# Redesigning a nanobody against ribonuclease VapC

The target was ribonuclease VapC from the Terrabacteria group: MVVDTSALVAILKAEAEAAALLHCLGESRNSTIAMPTLLEVQMVMVSQVGDAGLVDLELLLSRAEIRPLAFDANHLRWALHGWHYYGKGRHRAGLNFGDCFSYGLAMALDRPLLFKGDDFSQTDVKVAVF

The starting nanobody, numbered sequentially along its chain: QVQLVESGGGLVQAGGSLRLSCAASGFTDDIFWMHWYRQAPGKEREWVAAITGGGGGTHYADSVKGRFTISRDNAKNTVYLQMNSLKPEDTAVYYCNVLILRPGRIVDDYWGQGTQVTVSA

A model of the two together, with the target as the first chain:
């Protein structure tokens, strides 16, 4: 499955959904994250908890076997589709810039997206149930 | 072997305070999460508060935010729940939980036996 920023931040900050999200990751053998999405997680963790948050993130990625993927032209076509049809100011799903990378990768790979919140559920993306 | 020992429950009047403890042992400095859950009679178990083993901080359910404080003694692997301004609806069995992510996508989930908290009107 493809992993969004919202799922990793929820886990790393021990939000209410963290346990369910973590169990879902443990059951998935082919979890991936777009490299731009990984940068967003890194920025959020540094801003909110400092450099210790990067150490926790690296350990989470390693132990959950989440593979970072380079964002290519095919992923980009799908990211533009996500903004065009579901983007902020265009649709109630309101996908922002960061969301479009997760959406684009999930659509390009035809894989479920793991996320927290309601934005992606109002799109045509496959939803990872947790 | 992982062991969780809860203590500090009891009977208290509304508006009072209690401090719960959960002493955890049998795991290293792995990535982990410690939680408090509670279950009132006839209701589903609900998440109350969480604290990370690392730098991620603390989180609270809306129903307890501002009244309960979770904290950790890093040296003892002990988690505390300071419960202030207690209400009758806080009456429940309170459970300590540890979630550990191990190498190879192994997620281990450990529970204490619970401690009763009763808040009288």
């Amino acid at each position: 499955m493809v992993v969004d920023t919202s799922a990793l931040v929820a886990i790393l900050k021990a939000e209410a959904e963290a346990a369910a999200l973590l169990h879902c990751l443990g059951e998935s053998r082919n979890s991936t994250i777009a490299m731009p999405t990984l940068l967003e997680v890194q920025m959020v963790m540094v801003s909110q908890v400092g450099d210790a948050g990067l150490v926790d993130l690296e350990l989470l990625l390693s132990r959950a076997e989440i593979r970072p993927l380079a964002f290519d032209a095919n992923h980009l076509r799908w990211a533009l589709h996500g903004w065009h049809y579901y983007g902020k100011g265009r649709h109630r799903a309101g996908l922002n810039f960061g969301d479009c990378f997760s959406y684009g990768l999930a659509m390009a790979l035809d894989r479920p997206l793991l996320f927290k919140g309601d934005d992606f559920s109002q799109t045509d993306v496959k939803v990872a149930v947790f | 072997q992982v062991q969780l020992v809860e203590s500090g429950g009891g009977l208290v009047q509304a508006g009072g305070s209690l401090r719960l403890s959960c002493a955890a042992s049998g795991f290293t400095d792995d990535i982990f999460w410690m939680h408090w859950y509670r279950q009132a009679p006839g209701k589903e178990r609900e998440w109350v508060a969480a604290i990370t083993g690392g730098g991620g901080g603390t989180h609270y359910a809306d129903s307890v935010k501002g009244r309960f404080t979770i904290s950790r003694d890093n040296a003892k692997n002990t988690v505390y729940l300071q419960m202030n301004s207690l209400k009758p609806e806080d009456t429940a069995v309170y459970y300590c939980n540890v979630l550990i992510l191990r190498p190879g996508r192994i997620v281990d989930d450990y529970w204490g036996q619970g401690t009763q908290v009763t808040v009288s009107a």

Every structure and binding outcome here is a prediction from computer models of the complex, not a measurement.

## CDR2 and the tip of CDR3

With alanine in place of Gly57 in the binder's CDR2, binding was expected to decrease relative to the starting design, the first reference. The new methyl group reached the target's Val49, where glycine had no steady contact. However, the binder shifted and lost packing on the target's Ala16 and Leu60, which may have outweighed the gain.

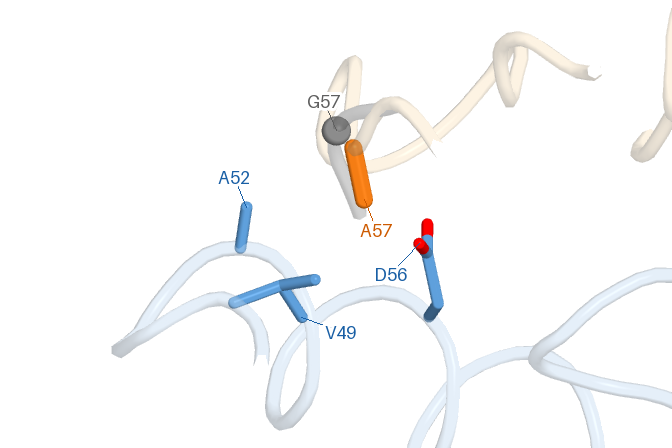
Alanine (orange) in place of Gly57 (gray, old binder laid onto the new pose), with the target's Val49, Ala52 and Asp56 in blue. In every panel, a dashed line is a polar contact in that particular model; the discussion ignores those that don't recur across predictions.

Valine in place of Ala50 and serine in place of Arg105 were together expected to lower affinity. Valine kept alanine's contact with the target's Ala14. Arg105, in CDR3, had formed a salt bridge with the target's Glu65 and hydrogen bonds to the backbone of Gly26 and Ser28. Serine managed only a backbone-to-backbone bond with Gly26, and the binder moved.

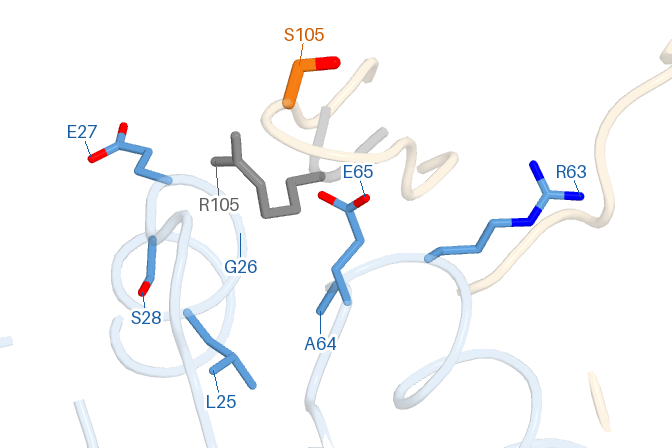
Serine in place of Arg105, with the target's Gly26, Ser28 and Glu65.

Arginine in place of Leu101 and tryptophan in place of Arg105 would probably have compromised binding severely. Leu101 had rested against the target's Leu22, Leu60 and Arg63, an unpromising spot for a positive charge, and tryptophan could not supply Arg105's salt bridge. The mutant had no reliable placement, so these explanations rest on the old contacts.

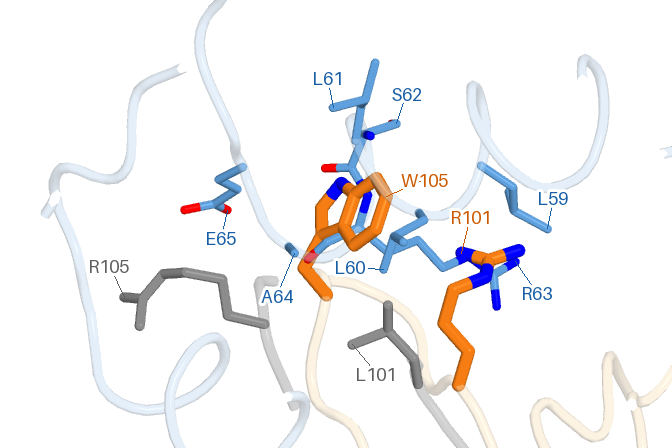
Arginine in place of Leu101 and tryptophan in place of Arg105, laid onto the earlier pose near the target's Leu60, Arg63 and Glu65.

Isoleucine in place of Thr52 and tyrosine in place of Leu101 yielded a binder predicted to grip far less firmly. Thr52 had lain against the target's Lys13 and Ala14, while tyrosine brought bulk and a hydroxyl to Leu101's largely greasy site. The modelled binding position was again too uncertain to read.

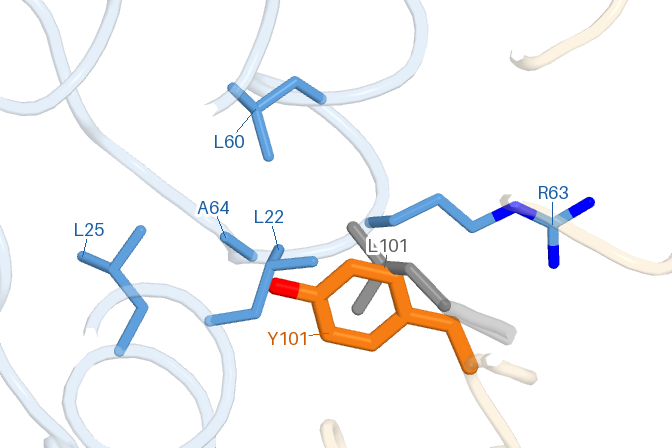
Tyrosine in place of Leu101, with the target's Leu22, Leu60 and Arg63.

## CDR1 and the flanking loops

Given methionine in place of Ile31, leucine in place of Thr52 and alanine in place of Gly57, predicted binding rose. Met31, in CDR1, kept the hydrophobic contacts with the target's Leu59 and Leu60. Leu52 packed against the target's Asp56 instead of Lys13 and Ala14, and Ala57 now met Lys13. Alanine had fared worse alone, so either its companions compensated or it fitted differently beside them. This mutant became the reference.

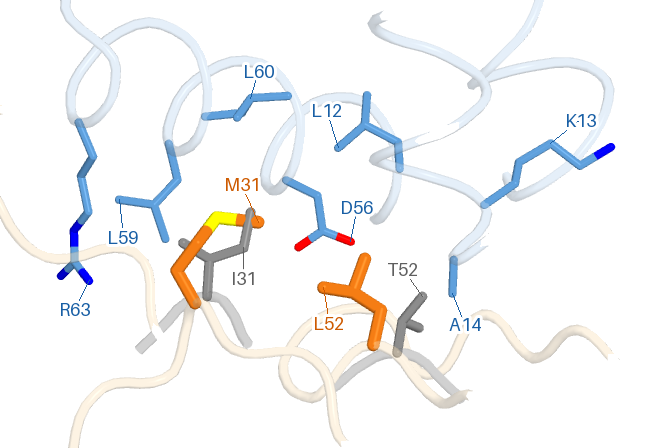
Methionine in place of Ile31 and leucine in place of Thr52, with the target's Lys13, Asp56, Leu59 and Leu60.

With aspartate in place of Leu101, tyrosine in place of Arg102 and threonine in place of Val107, binding was expected to fall steeply. No dependable model of the complex emerged. Arg102 had only grazed the target, but Leu101 had covered the target's Leu60, and Val107 its Leu22 and His23. Making both more polar plausibly spoiled that packing.

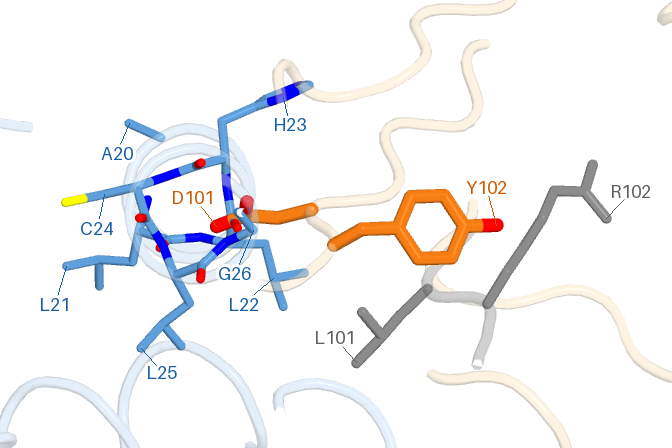
Aspartate in place of Leu101 and tyrosine in place of Arg102, laid onto the earlier pose near the target's Leu22 and His23.

Leucine in place of Gly55, glycine in place of Ala57 and glycine in place of Arg105 were expected to reduce affinity. Leu55 gained packing on the target's Ala52 and Asp56, but Gly57 gave up the target's Lys13. Gly105 kept only a backbone bond to the target's Arg63, and losing arginine's wider network was a likely cost.

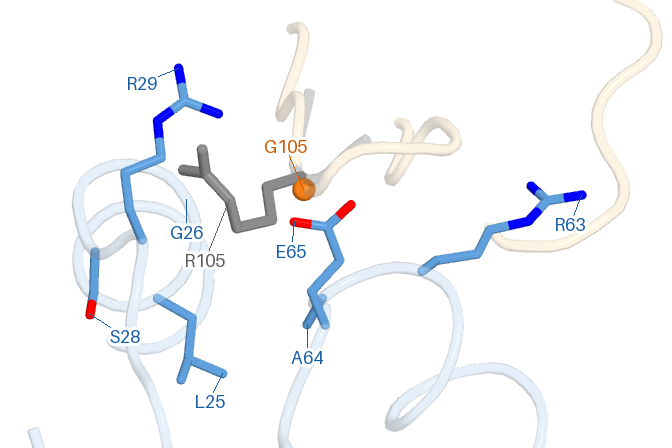
Glycine in place of Arg105, with the target's Gly26, Ser28, Arg63 and Glu65.

Methionine in place of His59, phenylalanine in place of Leu101 and tyrosine in place of Arg102 would probably have impaired binding. Phe101 touched more of the target than leucine had, adding Leu22, Gly26 and Ala64, while Tyr102 stayed peripheral. Met59, however, left the target's Ala14 and Glu15 for Lys13, and the binder's Trp47 and Ala50 lost their hold on Ala16 and Ala14 nearby.

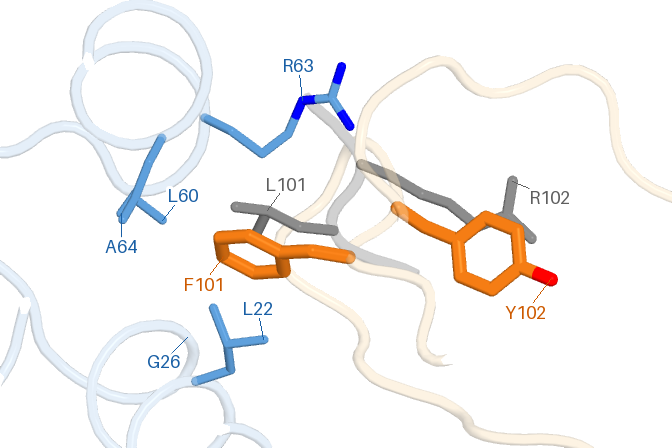
Phenylalanine in place of Leu101 and tyrosine in place of Arg102, with the target's Leu22, Leu60 and Arg63.

Serine in place of Gly54 and leucine in place of His59 produced a weaker predicted grip. Ser54 added a hydrogen bond to the target's Asp56. Leu59 kept the target's Glu15 but lost Ala14, and the binder's Leu99 slipped off the target's His23. Histidine's flat, polar ring may suit the Ala14 loop better, although neither replacement for it was tested alone.

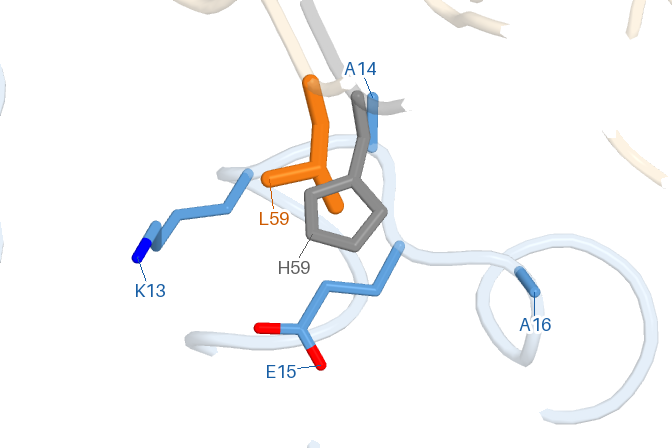
Leucine in place of His59, with the target's Ala14 and Glu15.

## Around the target's Arg63

Given proline in place of the binder's Asp29, predicted binding dropped sharply. Aspartate had formed a salt bridge with the target's Arg63, whereas proline made no lasting contact. The binder's Trp33, Trp47 and Ala50 also lost packing on the target's Ala14 loop, suggesting that proline's rigid backbone disturbed more than one charge pair.

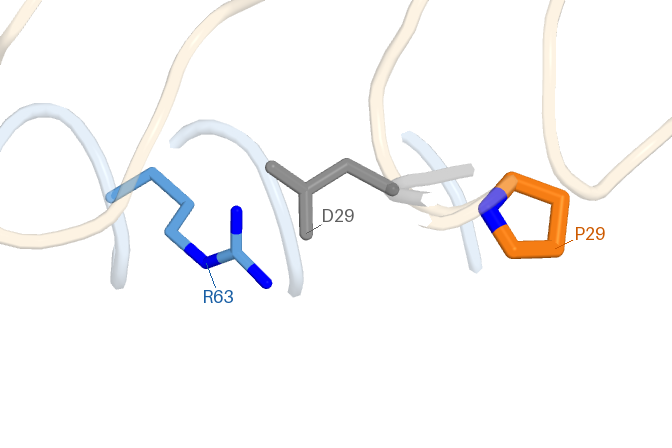
Proline in place of Asp29, with the target's Arg63.

With tyrosine in place of Trp33, glycine in place of Pro103 and lysine in place of Arg105, binding was expected to decrease greatly. Tyr33 preserved tryptophan's packing and its hydrogen bond to the backbone of the target's Ile11. Gly103 lost proline's packing on the target's Arg63, and the binder shifted. Lys105 lost the Glu65 salt bridge and the hydrogen bonds, yet stayed near the target's like-charged Arg29. Positive charge alone apparently could not replace arginine's branched set of hydrogen bond donors.

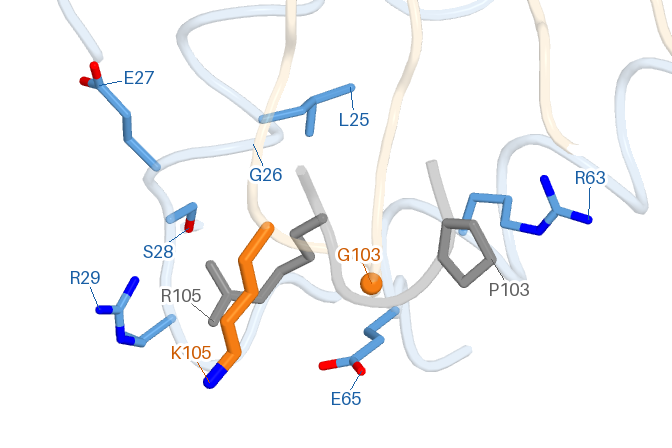
Lysine in place of Arg105 and glycine in place of Pro103, with the target's Arg29, Arg63 and Glu65.

## The target's Asp56 and Arg63

Tyrosine in place of Gly55 was expected to raise affinity. Glycine had merely brushed the target's Asp56. Tyrosine packed against the target's Leu12, Met45, Val49, Ala52 and Asp56, hydrogen bonded to Leu12's backbone, and bonded to Asp56 through its own backbone. A ring tipped with a hydroxyl seemed well matched to this partly greasy, partly polar site. The mutant became the reference.

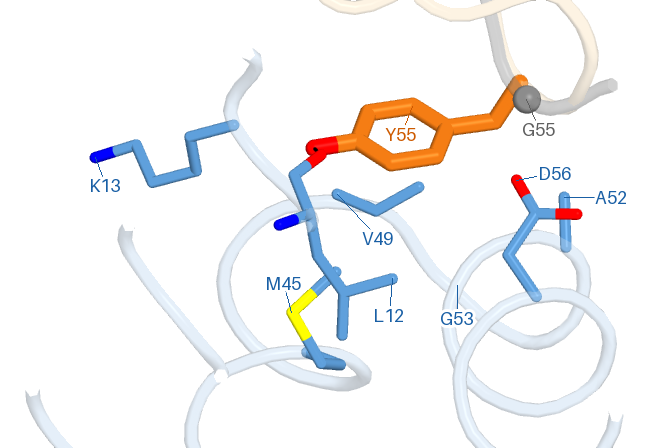
Tyrosine in place of Gly55, with the target's Leu12, Met45, Val49, Ala52 and Asp56.

Tyrosine in place of Arg102 would probably have left binding about the same. Both side chains only skimmed the target's Arg63, and the binder's Asp30 lost its salt bridge to that residue at no evident cost. This substitution was therefore unlikely to explain the earlier setbacks that included it. The reference stayed.

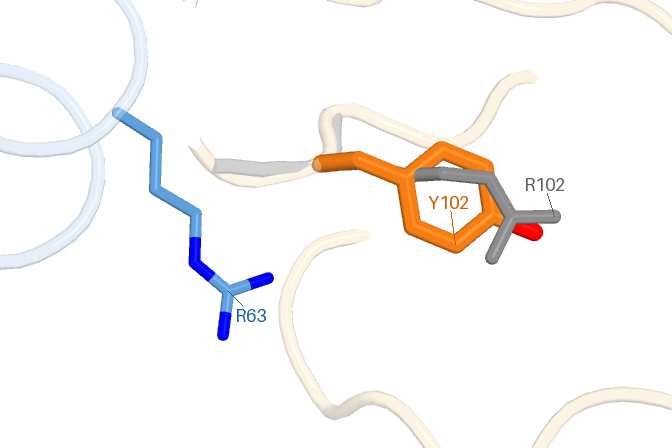
Tyrosine in place of Arg102, with the target's Arg63.

Tyrosine in place of Asp30 and leucine in place of Ile51 yielded a binder predicted to grip about as firmly. Position 30 traded its salt bridge with the target's Arg63 for a hydrogen bond to Asp56 and packing on Asp56 and Leu59, apparently an even exchange. Position 51 stayed marginal, and neither substitution was kept.

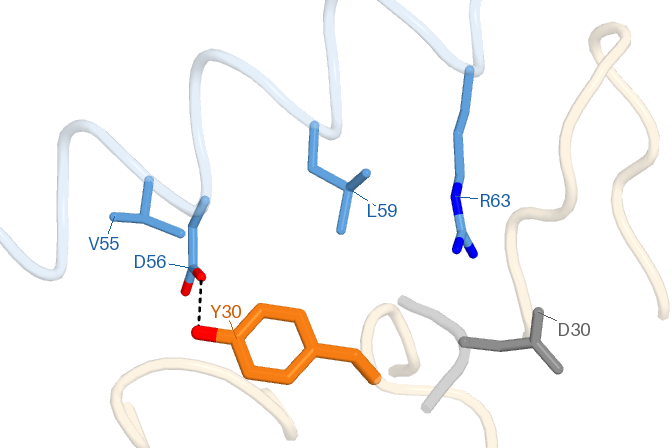
Tyrosine in place of Asp30, with the target's Asp56, Leu59 and Arg63.

Given glutamate in place of Asp29, phenylalanine in place of Tyr55 and alanine in place of Pro103, predicted binding dropped. Asp29 had made little contact in this reference, and Glu29 made no steady one. Ala103 loosened its contact with the target's Arg63. Phe55, lacking the hydroxyl, lost both hydrogen bonds and packed only on the target's Ala52, hinting that a ring alone was insufficient.

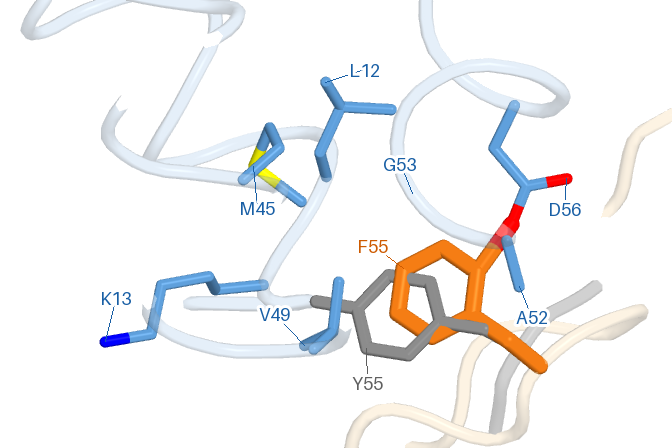
Phenylalanine in place of Tyr55, with the target's Leu12, Ala52 and Asp56.

## The target's helices at Leu22 and Asp56

With tryptophan in place of Leu99 in CDR3, binding was expected to decrease steeply. Leucine had nestled against the target's Ala19, Leu22 and His23. Tryptophan exchanged His23 for Ala18, while the binder's Tyr55 lost packing on the target's Leu12, and Leu101 on Leu60. The larger ring probably unsettled a close fit.

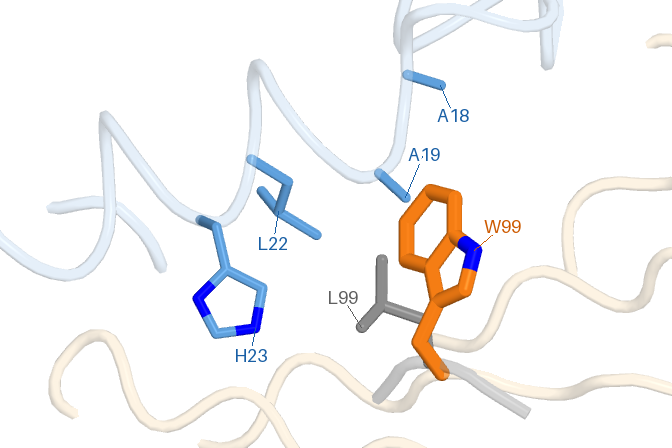
Tryptophan in place of Leu99, with the target's Ala18, Ala19, Leu22 and His23.

Serine in place of Gly53 and serine in place of Tyr55 were expected to raise affinity. Ser55 gave up much of tyrosine's packing but kept the target's Ala52 and bonded to Asp56 through both backbone and side chain. The binder's Leu52 regained its packing on Asp56 too. Ser53 made no steady contact, though it might have shaped the loop, so the credit could not be divided. Both substitutions were kept.

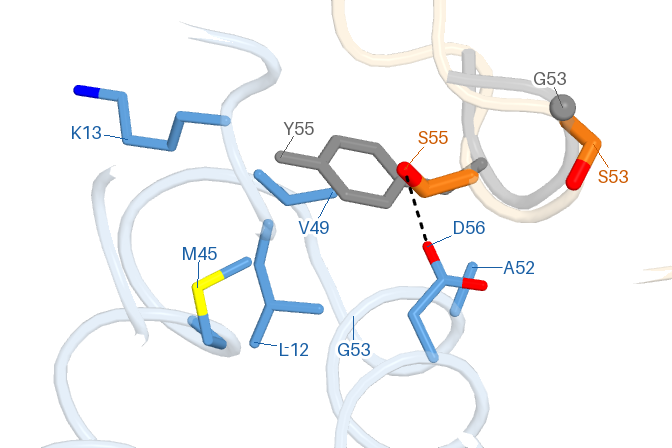
Serine in place of both Gly53 and Tyr55, with the target's Leu12, Ala52 and Asp56.

## What this target wants from a binder

That last mutant was the best overall, with a confidently modelled interface and far stronger predicted binding than the start. It carried Met31, Leu52, Ser53, Ser55 and Ala57.

The final sequence: QVQLVESGGGLVQAGGSLRLSCAASGFTDDMFWMHWYRQAPGKEREWVAAILSGSGATHYADSVKGRFTISRDNAKNTVYLQMNSLKPEDTAVYYCNVLILRPGRIVDDYWGQGTQVTVSA

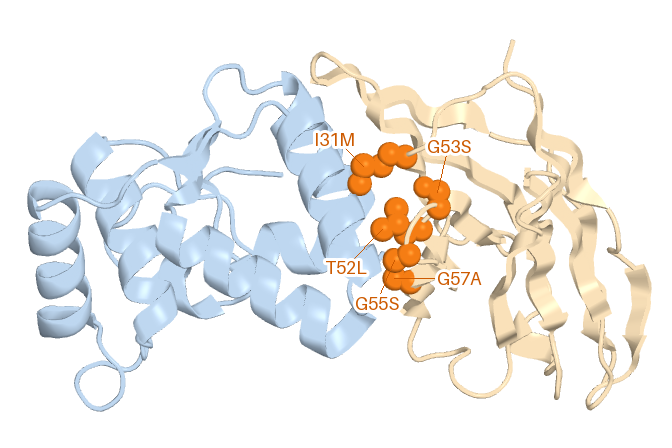
The final complex, with the target pale blue, the binder pale orange and side chains that differ from the start as orange spheres.

The predictions favored a modestly sized hydrophobic core. The binder's Met31, Leu99, Leu101 and Val107 covered the target's Leu22, His23, Leu59 and Leu60, while aromatic Trp33 packed alongside and bonded to Ile11's backbone. In CDR3, they also favored Pro103 against the target's Arg63 and Arg105 reaching Glu65. Every mutant that replaced Leu101, Pro103 or Arg105 fared worse, although each carried other substitutions.

In CDR2, the models preferred a hydroxyl-bearing side chain at position 55, with hydrogen bonding to the target's Asp56, and Leu52 beside it. They also favored keeping the binder's Trp47, Ala50 and His59 against the target's loop from Ala14 to Ala16. Positions 30, 51 and 102 appeared more tolerant.

The clearest things to avoid, according to the predictions, were proline at 29 and tryptophan at 99, each very costly alone. Combined substitutions also argued against charged or polar side chains at 101, purely hydrophobic ones at 55, and anything that dismantled Arg105's network.